The target is dihydrofolate reductase from Pandoravirus: MTEQNKTVLPLASVTTGPAETGDPVAKPASSAAAQPFSIVVAMTASRAIGRAGKLPWGRLPKEMADFRNLTRTTADPSKTNALIMGRLTFDSLPRRRPLPGRIKVVLTRRPPGADTYPEGVLVASSLDDALNMVAHAEKVFVIGGAKVYADAVVHPACAGIWLTHISDPDYSDADAFFPPLRKDAGFNAPRAVDKPQQECGVSYQRFYQTRRTAHEDK

The starting design is a 63-residue minibinder: MSLKDQMVEAFIKEYGDDDKKFSKGLENIEKLAKKYKDDKEISSLLEDVLDELEDMFSYNKLH

Here is the predicted structure of the unmutated complex.
Amino acid sequence: MTEQNKTVLPLASVTTGPAETGDPVAKPASSAAAQPFSIVVAMTASRAIGRAGKLPWGRLPKEMADFRNLTRTTADPSKTNALIMGRLTFDSLPRRRPLPGRIKVVLTRRPPGADTYPEGVLVASSLDDALNMVAHAEKVFVIGGAKVYADAVVHPACAGIWLTHISDPDYSDADAFFPPLRKDAGFNAPRAVDKPQQECGVSYQRFYQTRRTAHEDK
Amino acid sequence: MSLKDQMVEAFIKEYGDDDKKFSKGLENIEKLAKKYKDDKEISSLLEDVLDELEDMFSYNKLH
Repeated sequence: MTEQNKTVLPLASVTTGPAETGDPVAKPASSAAAQPFSIVVAMTASRAIGRAGKLPWGRLPKEMADFRNLTRTTADPSKTNALIMGRLTFDSLPRRRPLPGRIKVVLTRRPPGADTYPEGVLVASSLDDALNMVAHAEKVFVIGGAKVYADAVVHPACAGIWLTHISDPDYSDADAFFPPLRKDAGFNAPRAVDKPQQECGVSYQRFYQTRRTAHEDK
Repeated sequence: MSLKDQMVEAFIKEYGDDDKKFSKGLENIEKLAKKYKDDKEISSLLEDVLDELEDMFSYNKLH
């Protein structure tokens, strides 16, 4: 029985002020073992991310285009980005051409061979396993669902969170939530990466939250 | 606004709120892409439209 945390947290991060930030140019090589990744999530002020297997707010064309651009763009045209997601999230995708142009990794604890996946889909039993499988990807993104986000926010390879913050409407019938960010998770304050937006009756703004490096944490 | 962007926008306006209609519309565009596979300009346009619409269809399921 999985319970979503429904406690409302402010958009502001758990950082203690302007003393943060490391240069995102490089992860410290001396302590890094795993491929870095970023989380991509859209959520309300109450951290709602889903309702009945879909986004509570439905389709937002510009927001969806921003997700596509973020997750497909590479600096090296010979490389591809990777998407890590939970099994239930993957099973909800259309069978024809789910998330084209990116490597898909499905996280599952089910036994090897318990499920059938399209050719090219990678299956991993943990975030560490998944990161090893996609070490050749240029960028790696974790895209849900709620259980995978909970593992990702505390993972040392998580470099940051791309956040779409939905400020209005309120979706009181949501049934899936992003985990609360604890102060000890080490994320800096969100920085806006776009102007406030309004489309399809929904108000939102996109942010990026960097993670303090291991050096800063000490 | 490019022709690809106009086609995506029109598709979303017509089919965007109904998963069955969305899926059927994608099938129809796929049939056109196969029909015009020997015309590089048309097939490239239709594939760009399909790629973006499949993302939008998939994205609505990410929770």

The site is built largely from loops and short stretches of helix. It combines hydrophobic target residues, including L55, M64, F67, L93, P94 and L99, with many basic ones: K54, R59, R68, R72, R96, R97 and R102. The binder meets it mainly through helix 3 and the C-terminal tail, with further contacts from helix 2 and the preceding loop. All the complexes described here are computed, so both the structures and the binding outcomes are predictions rather than measurements.

The first mutant carries M56R, replacing a helix 3 methionine that rests against target M64. By the model, it is less likely to bind than the starting design. It cannot be placed reliably on the target, plausibly because a charged side chain makes a poor partner for methionine and adds positive charge to an already basic site.

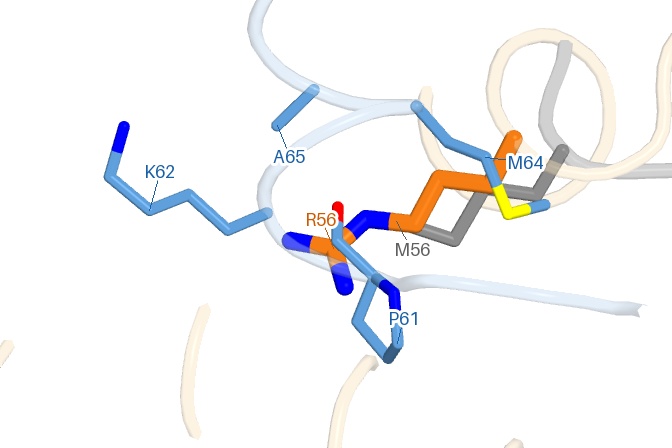
M56R laid onto the earlier pose, with the old side chain gray, the new one orange, and target P61, K62, M64 and A65 blue. Here and below, any dashes link polar atoms that lie close in one sampled model; a bond that most other predictions lack is treated as absent in the text.

In helix 1, I12V shortens a side chain that only grazes target P61. The change is predicted to be neutral and is not kept. Valine makes no lasting contact with the target, suggesting that the missing methyl group contributes little here.

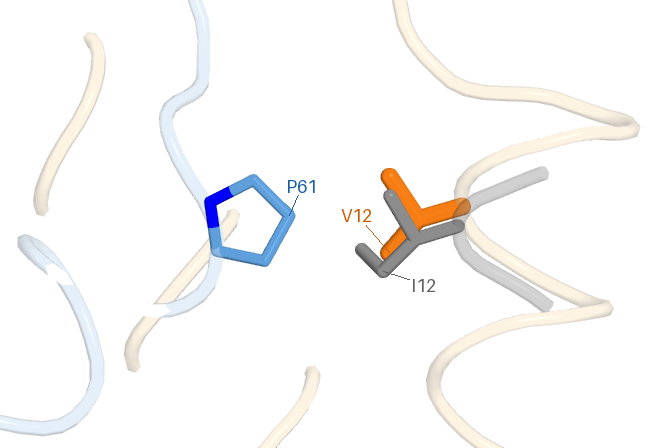
I12V beside target P61.

The next mutant combines I12N, L50A, D55G and S58P. Binder I12 and L50 merely brush target P61 and R97, respectively, whereas D55 forms salt bridges with target R68 and R102, and S58 hydrogen-bonds to the backbone of target L99. Predicted affinity is lower, and no dependable binding orientation emerges. Glycine and proline remove those polar side chains and could also destabilize helix 3, though the four changes cannot be judged separately.

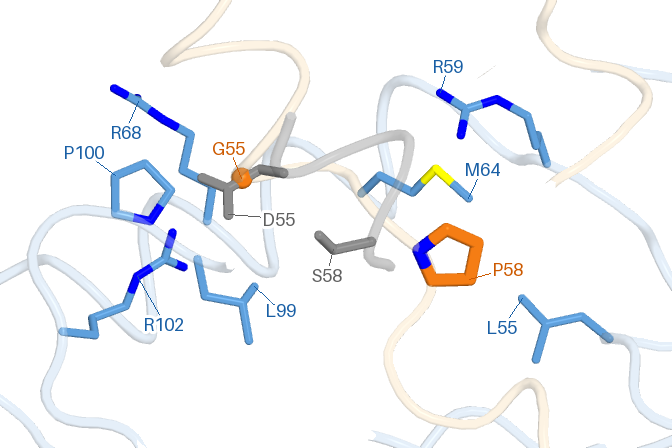
D55G and S58P with target R68, L99, P100 and R102.

D51T, E54Q, D55P and K61R all fall in helix 3. Among them, the three original acids pair with target R68, R72, R96, R97 and R102, while binder K61 lies against target S92 and L93, close to K54. This mutant is far less likely to bind, according to the model, which finds no convincing placement for it. Losing three negative charges that face arginines, while putting proline inside the helix, is a likely explanation.

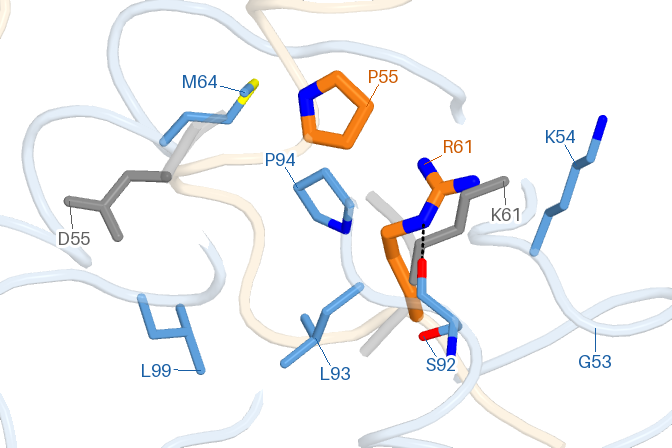
K61R and D55P with target K54, M64, S92, L93 and L99.

Another combination is D55A, Y59F, K61E and H63E. Besides D55 and K61, it alters binder Y59, which nestles among target L55, M64 and F67 and hydrogen-bonds to target E63, and binder H63, which touches target G53. The set is expected to hurt badly, and the bound geometry becomes uncertain. Acids added near the C-terminus apparently cannot make up for removing the D55 carboxylate and the tyrosine hydroxyl, and may carry costs of their own.

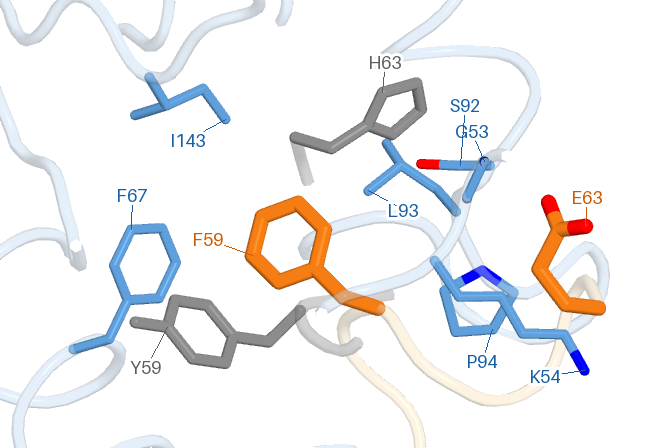
Y59F and H63E with target G53, K54, F67 and I143.

D51Q and D55I replace just two acids, the first paired with target R72 and R97, the second with target R68 and R102. Together they are predicted to be deleterious. The model yields no trustworthy complex, and since neither proline nor glycine is involved, the result points more directly to a need for negative charge at one or both positions.

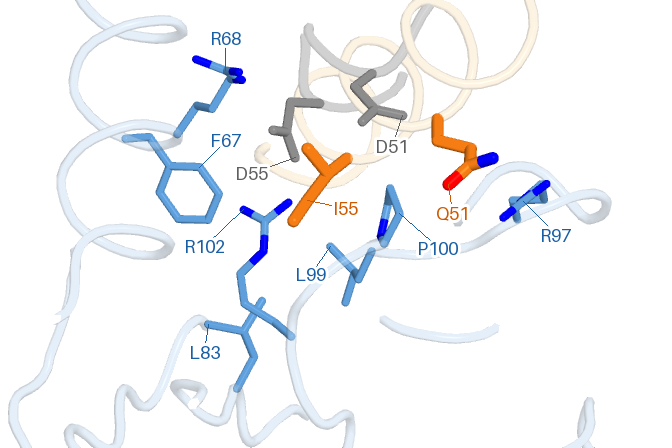
D55I and D51Q with target R68, R97, P100 and R102.

On helix 2, E27Y replaces a glutamate that forms a salt bridge with target R96. Predicted affinity is about the same, so the starting design remains the best design so far. The tyrosine finds no stable partner, which suggests that this salt bridge is dispensable, perhaps because binder E30 and E54 also engage that arginine.

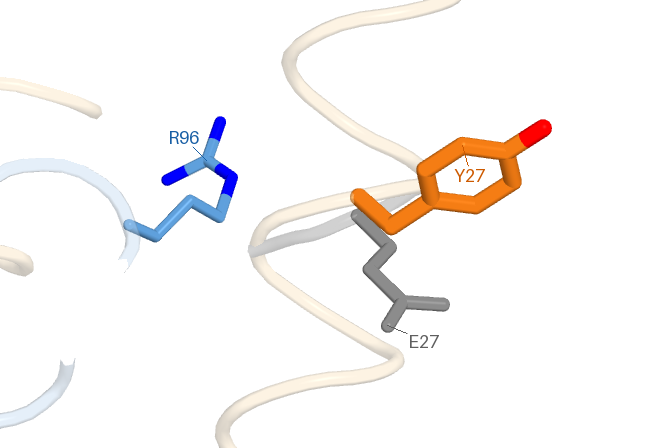
E27Y beside target R96.

E27D shortens the same acid and comes with K61H, which replaces the lysine lying against target S92 and L93 near the positive charge of target K54. Predicted affinity is much higher, and this mutant becomes the best design so far. D27 keeps the salt bridge to target R96, while H61 fits against target K54, S92, L93 and P94 and adds a hydrogen bond to the S92 backbone. Elsewhere, binder L26 gains contact with target R96, and binder E47 loses its salt bridge to target R97. Relief of the repulsion between lysines is an appealing explanation, although neither change is tested alone.

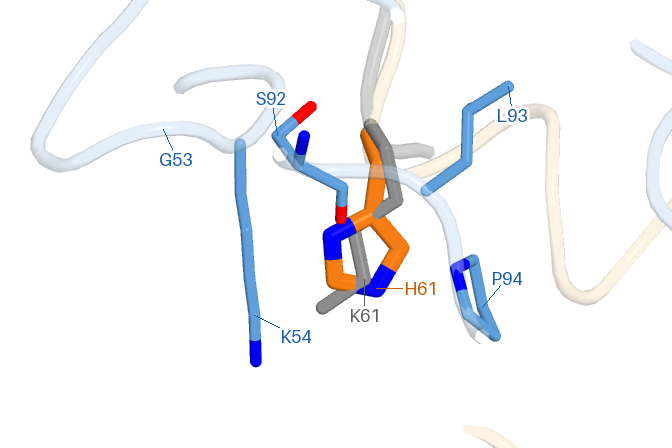
K61H with target K54, S92, L93 and P94.

Onto that design go D17G, F22Y, E52V and M56Y. Binder D17 is a loop residue with no regular target partner; F22 leans on target R59, E52 on target R68, and M56 on target M64 and A65. The combination is predicted to be beneficial, and all four changes are carried forward. Each new residue keeps essentially the partners of the old one, so the contacts do not explain the gain. Tyrosine may cover the surface at target M64 more fully, but that is conjecture.

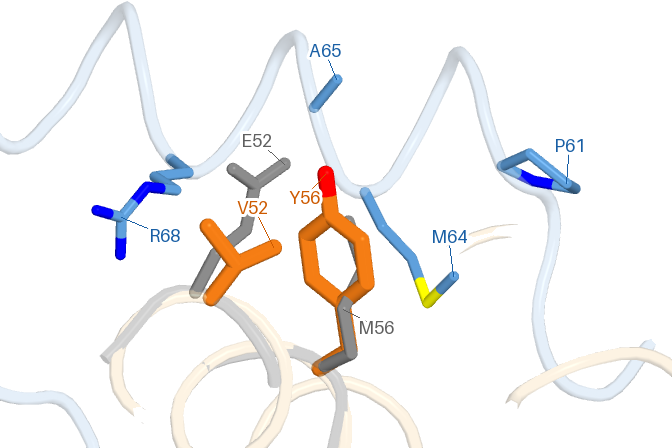
M56Y and E52V with target P61, M64, A65 and R68.

V52E restores the glutamate beside target R68, and S58L replaces the serine that hydrogen-bonds to the backbone of target L99. By the model, binding becomes much less likely. E52 still touches target R68, and L58 reaches target L93, L99 and I143, but the hydrogen bond is gone and binder E54 loses its hold on target R96 and P100. The bulkier leucine may shift the helix, costing more than its hydrophobic contacts return, though the reversion could contribute too.

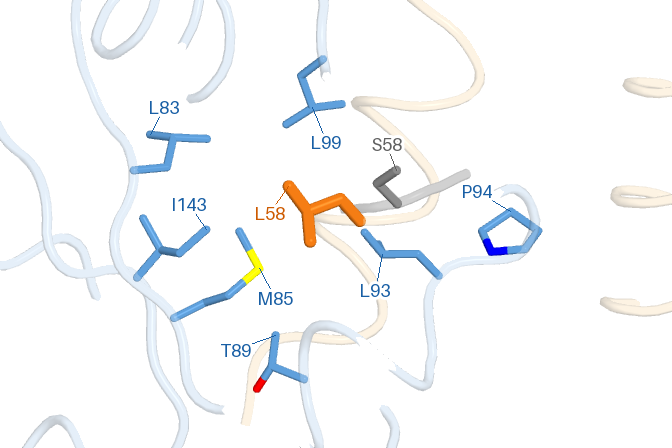
S58L with target L93, P94, L99 and I143.

E47I changes a helix 3 glutamate that, in the best design so far, makes only glancing contact with target R97. It is expected neither to help nor to hurt, and the glutamate stays. Isoleucine has no persistent target contact, consistent with a tolerant position at the edge of the interface.

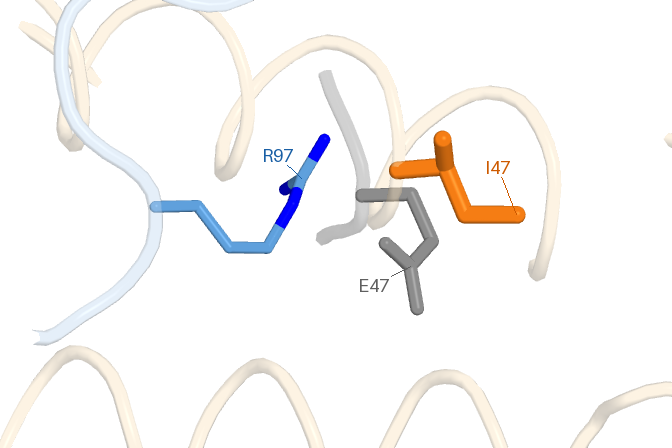
E47I beside target R97.

Back on helix 2, E30W replaces another glutamate paired with target R96. The model makes this mutant more likely to bind, and it becomes the best design so far. The tryptophan lies against both R96 and R97 of the target, and its broad ring may suit their flat, charged guanidinium groups and long aliphatic stems. Nearby contacts rearrange: binder E47 takes over from E54 in the salt bridge to target R97, and binder L26 and E54 no longer pack against target R96.

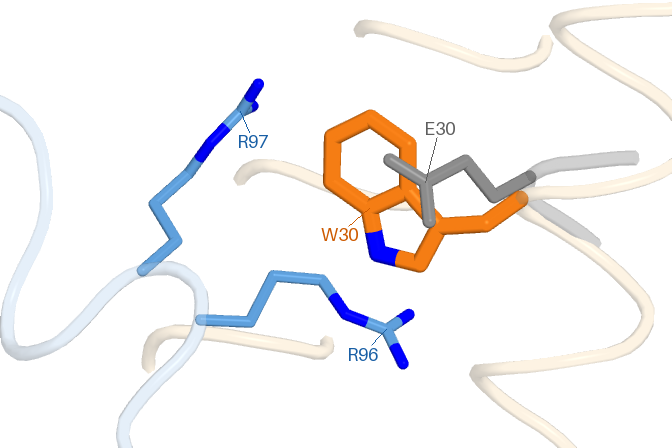
E30W with target R96 and R97.

E47Y, S58F, N60D and H61F are then made together. Binder E47 pairs with target R97, S58 bonds to target L99, N60 shares a backbone hydrogen bond with target L55, and H61 bonds to target S92. The set is predicted to be strongly deleterious. With no credible complex to inspect, the cause is uncertain, but crowding by phenylalanine at position 58 would fit the earlier result with leucine.

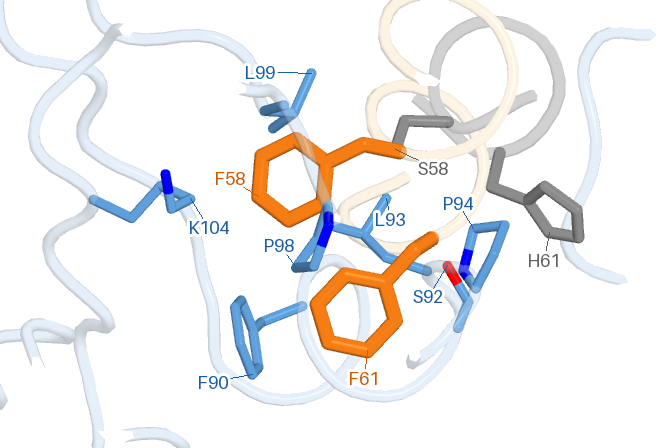
H61F and S58F laid onto the earlier pose, with target S92, L93, P94 and L99.

Y59P removes the tyrosine that contacts target L55, R59, M64 and F67 and hydrogen-bonds to target E63. Predicted affinity falls sharply, and the model cannot settle on a bound arrangement. Proline can neither fill the space of the ring nor donate a helical backbone hydrogen bond, so lost packing and a distorted helix probably both matter.

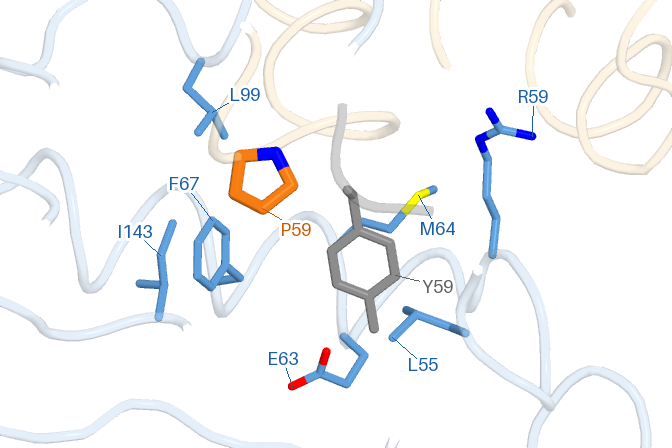
Y59P laid onto the earlier pose, with target L55, R59, E63, M64 and F67.

G16E, E54Y, Y56H and H63L are spread across the interface. The backbone of binder G16 bonds to target R59, E54 pairs with target R96, Y56 covers target M64, A65 and R68, and H63 hydrogen-bonds to target G53 and T89. These changes are expected to hurt considerably. Y54 makes broad contact around target R96, but without a salt bridge; H56 retains only target M64; and E16 and L63 touch the target without the former hydrogen bonds. Binder D19 and Y22 also let go of target R59, and W30 of target R97. The scattered losses seem to outweigh the new packing.

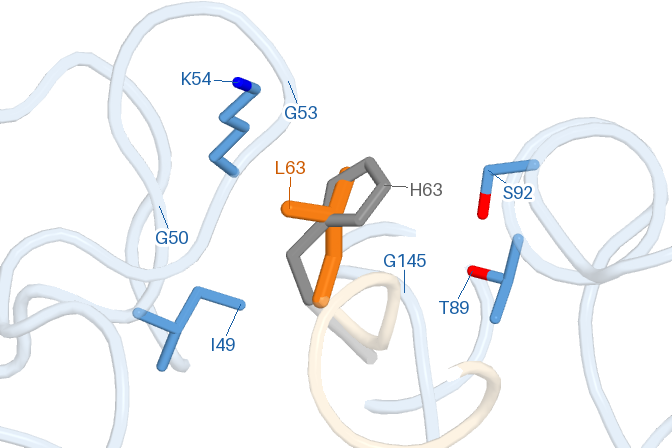
H63L with target G53, K54 and T89.

N60D and H61L alter neighbors at the end of helix 3, where the asparagine touches target L55 and R59 and the histidine side chain bonds to the backbone of target S92. The model rates this mutant far less likely to bind. D60 keeps its backbone bond and gains a salt bridge to target K54, while L61 preserves the packing but loses the side-chain hydrogen bond. That loss may matter, but the contacts alone hardly account for so large a drop.

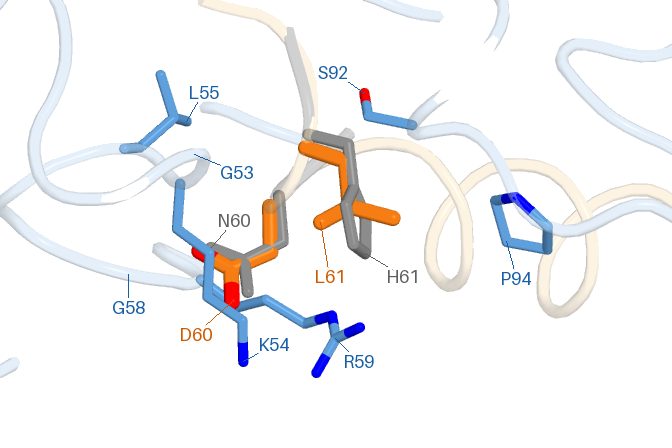
H61L and N60D with target K54, L55, R59 and S92.

The best design overall carries D17G, F22Y, E27D, E30W, E52V, M56Y and K61H. Its predicted affinity is much higher than that of the starting design, and its interface is modeled with confidence. Its sequence is: MSLKDQMVEAFIKEYGGDDKKYSKGLDNIWKLAKKYKDDKEISSLLEDVLDVLEDYFSYNHLH

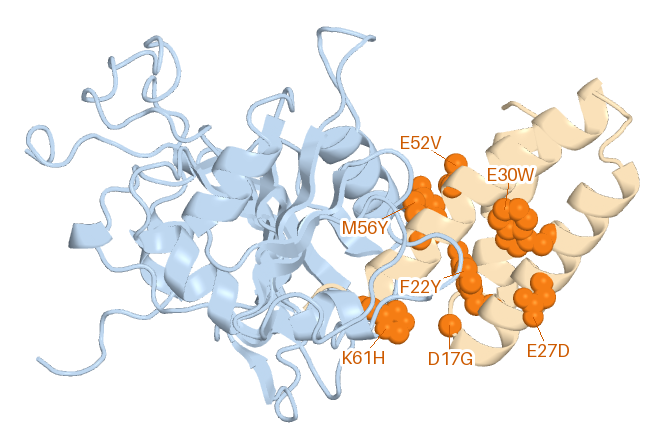
The whole final complex, with the target pale blue, the binder pale orange, and side chains that differ from the start as orange spheres.

For this target, the predictions favor an intact helix 3 that presents acids to the arginines and aromatic rings to the hydrophobic surface. Binder D51 and D55 engage target R68, R72 and R102, with E54 reaching target R96. Binder Y59 sits among target L55, M64 and F67, and position 56 suits a large, uncharged side chain such as tyrosine or methionine. Around the end of the helix, the favored designs keep hydrogen-bonding residues: a small serine at 58, asparagine at 60, and histidines at 61 and 63, although the evidence for these comes from combined changes. On helix 2, tryptophan at 30 is preferred to glutamate against target R96 and R97. Positions 12, 27 and 47 each tolerate the single change tried there.

The predictions argue against proline in helix 3, removing the acids at 51 and 55 together, bulk at 58, arginine at 56 and, more tentatively, positive charge at 61. Extra hydrophobic contact appears to be a poor trade when it costs a hydrogen bond to the backbone of the target.